User: The target is the HTH gntR-type domain-containing protein from Enterocloster clostridioformis.

Target sequence: MKSIAKQRIDSIVYERLLENIKKGVWKSGDKLPSEPELSKQLSVSRASVRSALNKLKVIGLIEVRKGFLCVGRRGAF

Starting nanobody, numbered sequentially along the chain: QVQLQESGGGLVQPGGSLRLSCAASGSIFSNAVFGWYRQPPGKQREWVATIFSSGFPAYADSVKGRFAISRDNAKNTVYLQMNDLKPEDTAVYYCNADHGDEDSWGQGTQVTVSS

Backbone model:
Amino acid sequence: MKSIAKQRIDSIVYERLLENIKKGVWKSGDKLPSEPELSKQLSVSRASVRSALNKLKVIGLIEVRKGFLCVGRRGAF
Amino acid sequence: QVQLQESGGGLVQPGGSLRLSCAASGSIFSNAVFGWYRQPPGKQREWVATIFSSGFPAYADSVKGRFAISRDNAKNTVYLQMNDLKPEDTAVYYCNADHGDEDSWGQGTQVTVSS
Repeated sequence: MKSIAKQRIDSIVYERLLENIKKGVWKSGDKLPSEPELSKQLSVSRASVRSALNKLKVIGLIEVRKGFLCVGRRGAF
Repeated sequence: QVQLQESGGGLVQPGGSLRLSCAASGSIFSNAVFGWYRQPPGKQREWVATIFSSGFPAYADSVKGRFAISRDNAKNTVYLQMNDLKPEDTAVYYCNADHGDEDSWGQGTQVTVSS
């Protein structure tokens, strides 16, 4: 079980990534930066990035194509 | 291994201000994500604010606009400036440092807001 602090950090990272999609920083069909690249860009652990990306995949805002992640057709909604 | 020591708590009247400090020691301060959490009397510990290594801050809705988190990497210290304090801000305030594999907690500092 993650600590309360780790859960909060992961939630904040998820919201930051979601905001990038909503603002059009990444448009429908765009390839997302890799986990290491996002970790560096957001100054957070790769584990937190992975957790946030998995949540975005579950709700359909991003999808896997040929070994990389991209913004799905839904975009930010 | 990060060791954290909070300070700056005390008794203050409603509307007053306090600045909490969290001094960090250990091998990796500049990469850590720091946060402030609080435990009000008889309640569970709750999130207050977080500051990422880049300096990006996040706040709970209940403190947004009144509290400001900051960090001074040169001094290995994280701060929580608390303004316009209310009785419901009464709690033990804990500093947390997350540096990847695990996190560390301080022992807490008491903040009491009472007239």

Reply: All structures and binding effects here are predictions from computer-built interfaces, not measurements.

User: What does mutating the nanobody's threonine 50 to tyrosine do?

Reply: The calculation strongly disfavors it. Thr50, in CDR2, rests against the target's Ile12, whereas the mutant has no reliable binding pose. The ring may be too bulky here.

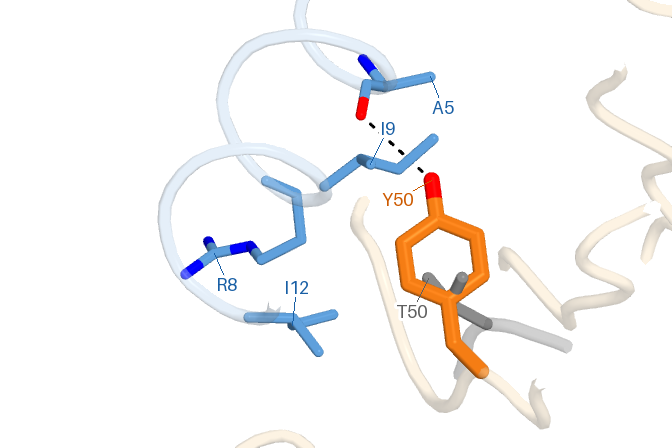
Threonine 50 to tyrosine near the target's Ile9 and Ile12, with the old side chain gray, the new one orange and target residues blue. The close-ups each come from a single predicted structure, whose polar contacts are dashed; the discussion ignores those that don't recur across predictions.

User: And valine 33 to proline, in CDR1?

Reply: This is disfavored. Either residue touches the target's Ile9, but Ser53 loses its hydrogen bond to the target's Ser43 backbone, and Asp98 and Gly100 lose their links to its Lys6. Proline may distort the backbone and shift neighboring loops.

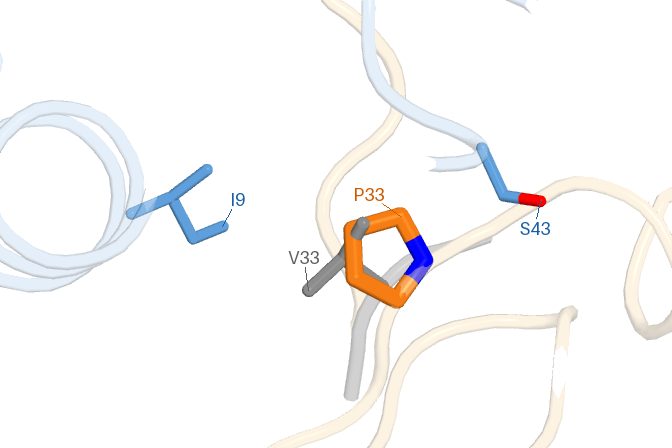
Valine 33 to proline, with the target's Ile9 and Ser43.

User: What about serine 53 to threonine, in CDR2?

Reply: It is heavily disfavored. Ser53 hydrogen-bonds to the target's Ser43 backbone, and with threonine no dependable pose emerges. The hydroxyl remains, so branching close to the backbone may be the problem.

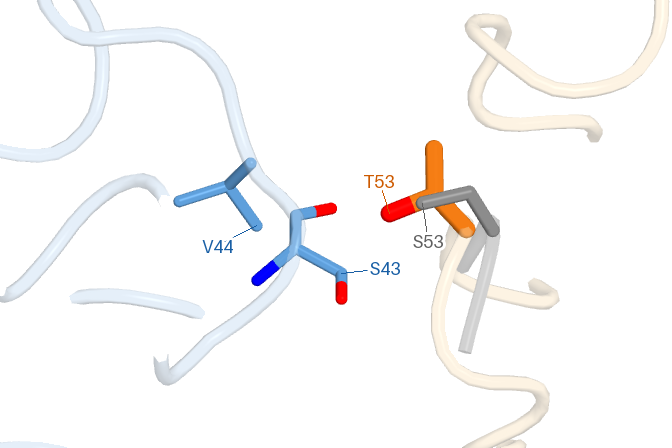
Serine 53 to threonine, overlaid on the earlier pose, with the target's Ser43 and Val44.

User: How does asparagine 96 to threonine fare, in CDR3?

Reply: The calculation disfavors it. Asn96 only grazes the target's Ala5, yet the mutant's placement becomes uncertain. So light a contact does not explain the result.

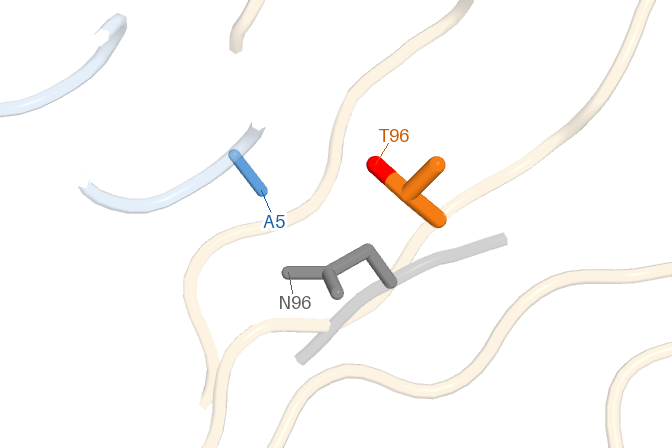
Asparagine 96 to threonine, with the target's Ala5.

User: And aspartate 103 to glutamate, also in CDR3?

Reply: This mutant is favored and becomes the baseline. Glu103 keeps the hydrogen bond to the target's Ser3, and framework Tyr37 gains contact with its Ile4. The longer side chain may let the nanobody settle better while holding that bond.

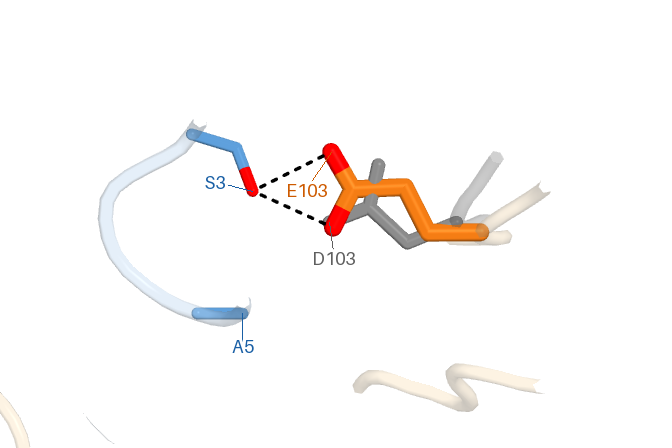
Aspartate 103 to glutamate, with the target's Ser3 and Ala5.

User: What happens with phenylalanine 56 to tyrosine, in CDR2?

Reply: The calculation has no real preference, so the baseline stays. Both rings lie against the target's Arg16. The hydroxyl adds no evident bond, and Tyr37 loses touch with the target's Ile4.

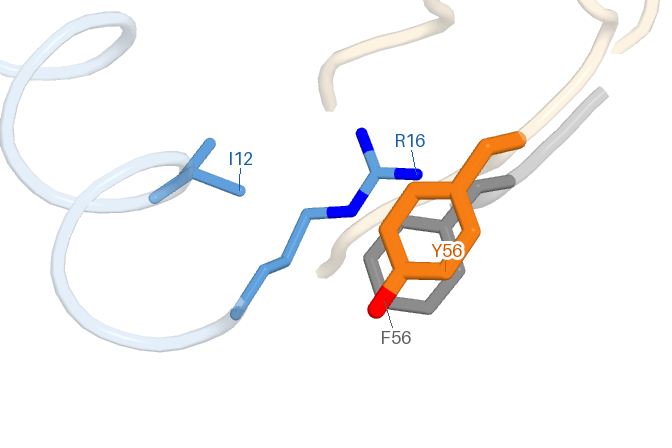
Phenylalanine 56 to tyrosine, with the target's Ile12 and Arg16.

User: What about serine 54 to aspartate, in the same loop?

Reply: It is favored, and joins Glu103 in the baseline. Ser54 merely brushes the target's Ser43, while Asp54 forms a salt bridge with its Arg16. That charge pairing seems to outweigh losing Ser53's bond to the target's Ser43 backbone and Asn96's contact with its Ala5.

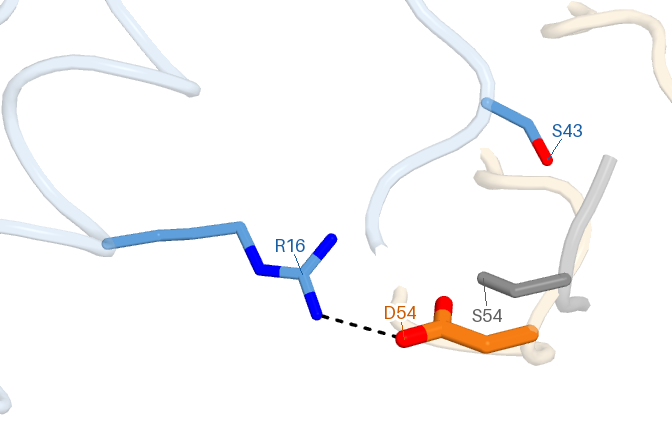
Serine 54 to aspartate, with the target's Arg16 and Ser43.

User: With Asp54 present, how does phenylalanine 56 to tyrosine do?

Reply: Again it is neither favored nor disfavored, and Phe56 stays. Either ring meets the target's Arg16, suggesting that the aromatic face matters more than the hydroxyl.

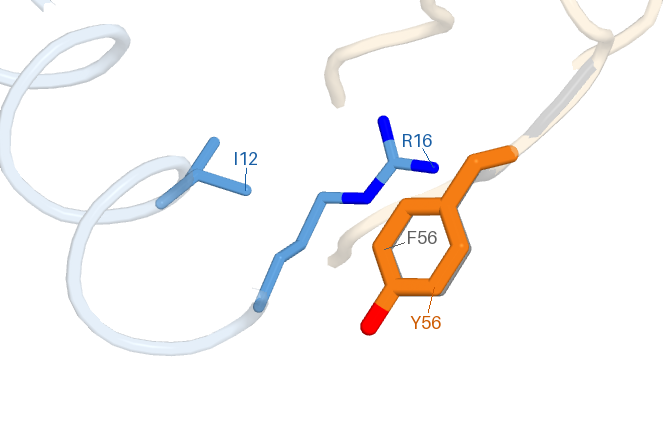
Phenylalanine 56 to tyrosine in the Asp54 design, with the target's Ile12 and Arg16.

User: And phenylalanine 52 to glutamine?

Reply: The calculation disfavors this by a wide margin. Phe52, in CDR2, nestles among the target's Ile9, Ile12, Val13 and Val44, while the mutant cannot be placed with confidence. A polar amide is probably a poor substitute on this hydrophobic patch.

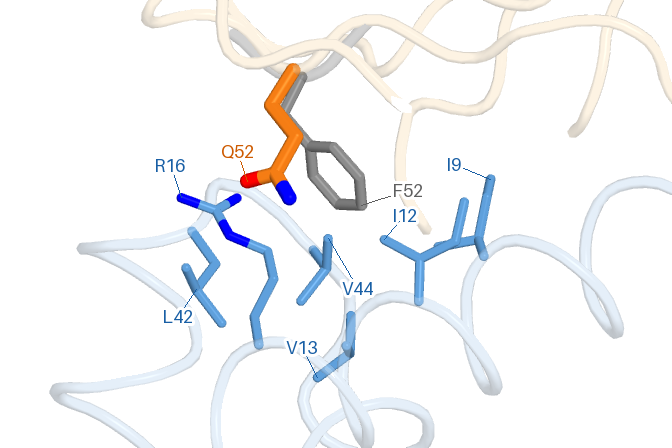
Phenylalanine 52 to glutamine, overlaid on the earlier pose, with the target's Ile9, Ile12, Val13 and Val44.

User: What if asparagine 31 to leucine, alanine 32 to leucine, proline 57 to threonine and aspartate 98 to leucine come together?

Reply: The combination is favored, and all four enter the baseline. In CDR3, Asp98 has a salt bridge to the target's Lys6 and touches its Ile9; Leu98 instead lies across Ala5, Lys6 and Ile9. The backbone of the nanobody's Asp101 gains a hydrogen bond to that lysine, while Val33 leaves the target's Ile9.

Position 31 still only skims the target's Ser43, and positions 32 and 57 make no lasting contact before or after. Better nonpolar packing is plausible, but no single mutation can be credited.

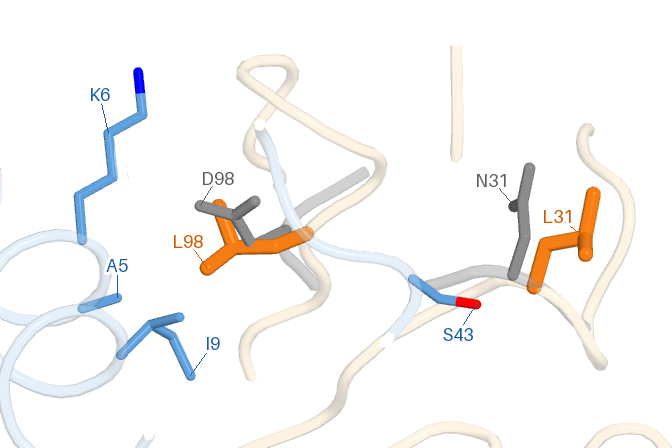
Aspartate 98 to leucine and asparagine 31 to leucine, with the target's Ala5, Lys6, Ile9 and Ser43.

User: How about serine 53 to glutamine?

Reply: It comes out about even, so Ser53 stays. Serine hydrogen-bonds to the target's Ser43 in this baseline. Glutamine instead bonds to the target's Gln41 backbone and leans on its Leu42 and Ser43, while Leu31's backbone gains a bond to that serine. The exchange appears balanced, and suggests that size alone is not threonine's problem.

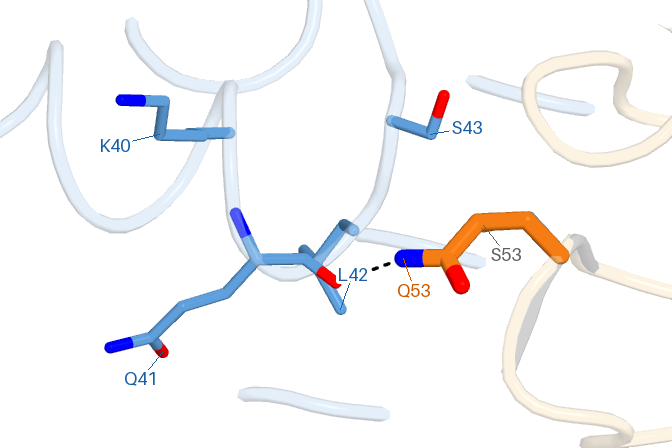
Serine 53 to glutamine, with the target's Gln41, Leu42 and Ser43.

User: And phenylalanine 56 to leucine?

Reply: Leucine is disfavored. It still meets the target's Arg16, but a flat aromatic ring probably suits arginine's charged, planar end better than an aliphatic chain does.

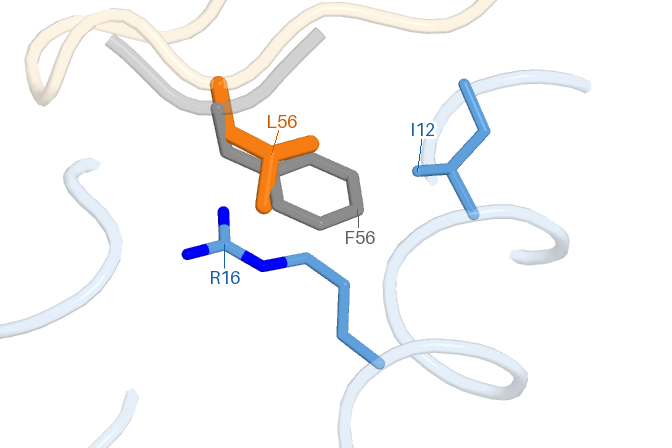
Phenylalanine 56 to leucine, with the target's Ile12 and Arg16.

User: What about combining leucine 31 to methionine, aspartate 54 to histidine, alanine 58 to glycine and glutamate 103 to tyrosine?

Reply: The set is strongly disfavored, with no trustworthy pose. In the baseline, Asp54 pairs with the target's Arg16, Ala58 touches its Ile12, Glu103 bonds to its Ser3, and Leu31 grazes its Ser43. Removing the acids and alanine's methyl could each hurt, but the effects cannot be separated.

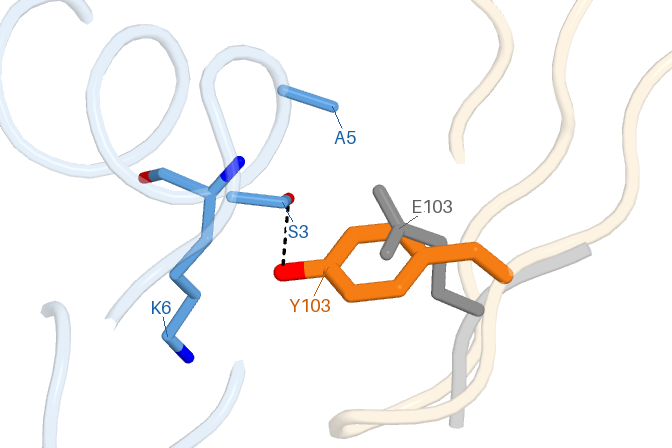
Glutamate 103 to tyrosine, with the target's Ser3, Ala5 and Lys6.

User: And serine 53 to alanine, aspartate 54 to alanine, phenylalanine 56 to tryptophan and glutamate 102 to lysine together?

Reply: The calculation sharply disfavors this mutant. The alanines give up the hydrogen bond to the target's Ser43 and the salt bridge to its Arg16, leaving only glancing contacts. Trp56 keeps the target's Arg16, reaches its Ile12 and Leu42, and bonds to the Leu42 backbone. Position 102 has no stable contact either way.

Phe52 also trades the target's Val13 for Ile9, and framework Trp105 loses the target's Ile4 and Ala5. The losses apparently outweigh the gains, though no mutation is isolated.

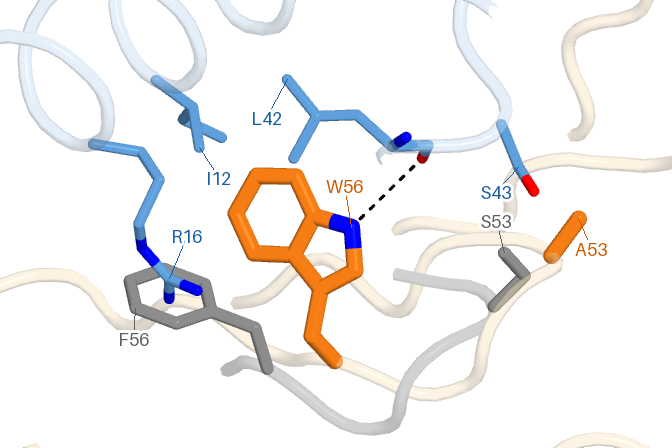
Phenylalanine 56 to tryptophan and serine 53 to alanine, with the target's Ile12, Arg16, Leu42 and Ser43.

User: What does aspartate 54 to tyrosine do alone?

Reply: It is heavily disfavored. The salt bridge to the target's Arg16 gives way to packing against its Leu42 and Ser43, and Phe52 loses the target's Val13. Negative charge seems more useful here than bulk.

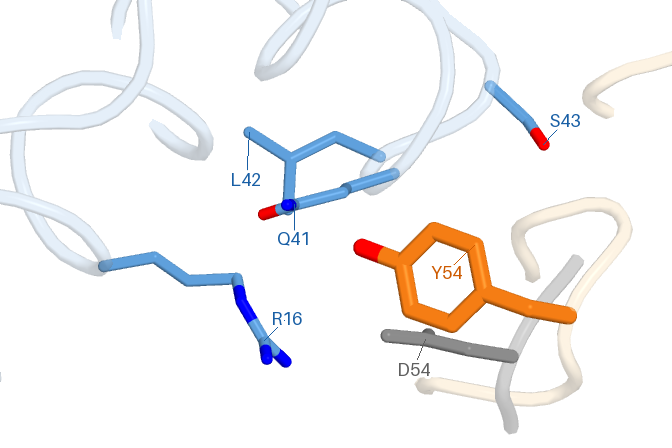
Aspartate 54 to tyrosine, with the target's Arg16, Leu42 and Ser43.

User: And phenylalanine 56 to glycine?

Reply: The calculation disfavors it. Without a side chain, position 56 scarcely reaches the target's Arg16. Phe52 picks up contact with that arginine, but apparently cannot replace the missing ring.

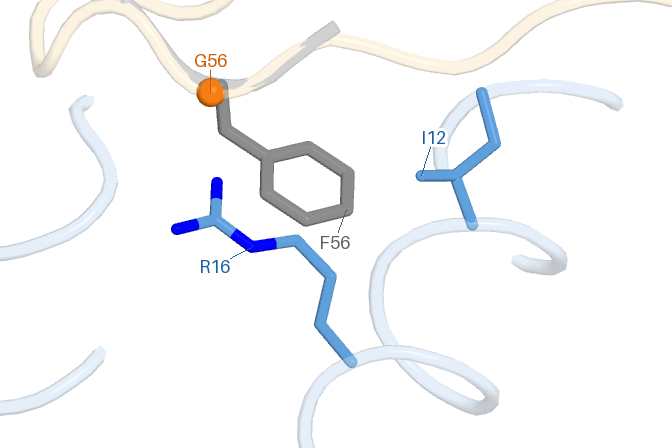
Phenylalanine 56 to glycine, with the target's Ile12 and Arg16.

User: Which design comes out best, and what does this target want?

Reply: The best carries Leu31, Leu32, Asp54, Thr57, Leu98 and Glu103. It is strongly favored over the start, with a confidently predicted interface.

Final sequence: QVQLQESGGGLVQPGGSLRLSCAASGSIFSLLVFGWYRQPPGKQREWVATIFSDGFTAYADSVKGRFAISRDNAKNTVYLQMNDLKPEDTAVYYCNALHGDEESWGQGTQVTVSS

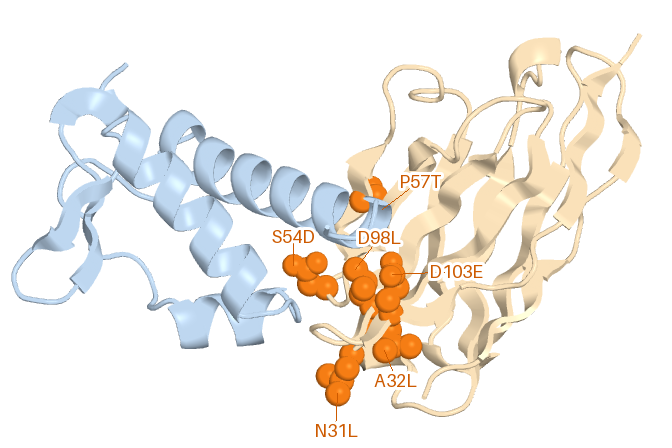
The final complex, with the target pale blue, the nanobody pale orange and side chains that differ from the start as orange spheres.

The predictions favor nonpolar cover for the target's helical face. The nanobody's Phe52 sits on the target's Ile12, Val13 and Val44, with Trp47, Thr50 and Ala58 also around that isoleucine. Tyr37 and Trp105 cover the target's Ile4 and Ala5, and Leu98, favored only as part of a group, spans its Ala5, Lys6 and Ile9.

For the target's Arg16, they favor an acid at nanobody position 54 and phenylalanine or tyrosine at 56. Glutamate is preferred to aspartate at 103, facing the target's Ser3, and serine or glutamine suits 53, beside its Ser43.

They disfavor tyrosine at nanobody positions 50 and 54, glutamine at 52, proline at 33, threonine at 53 or 96, and leucine or glycine at 56.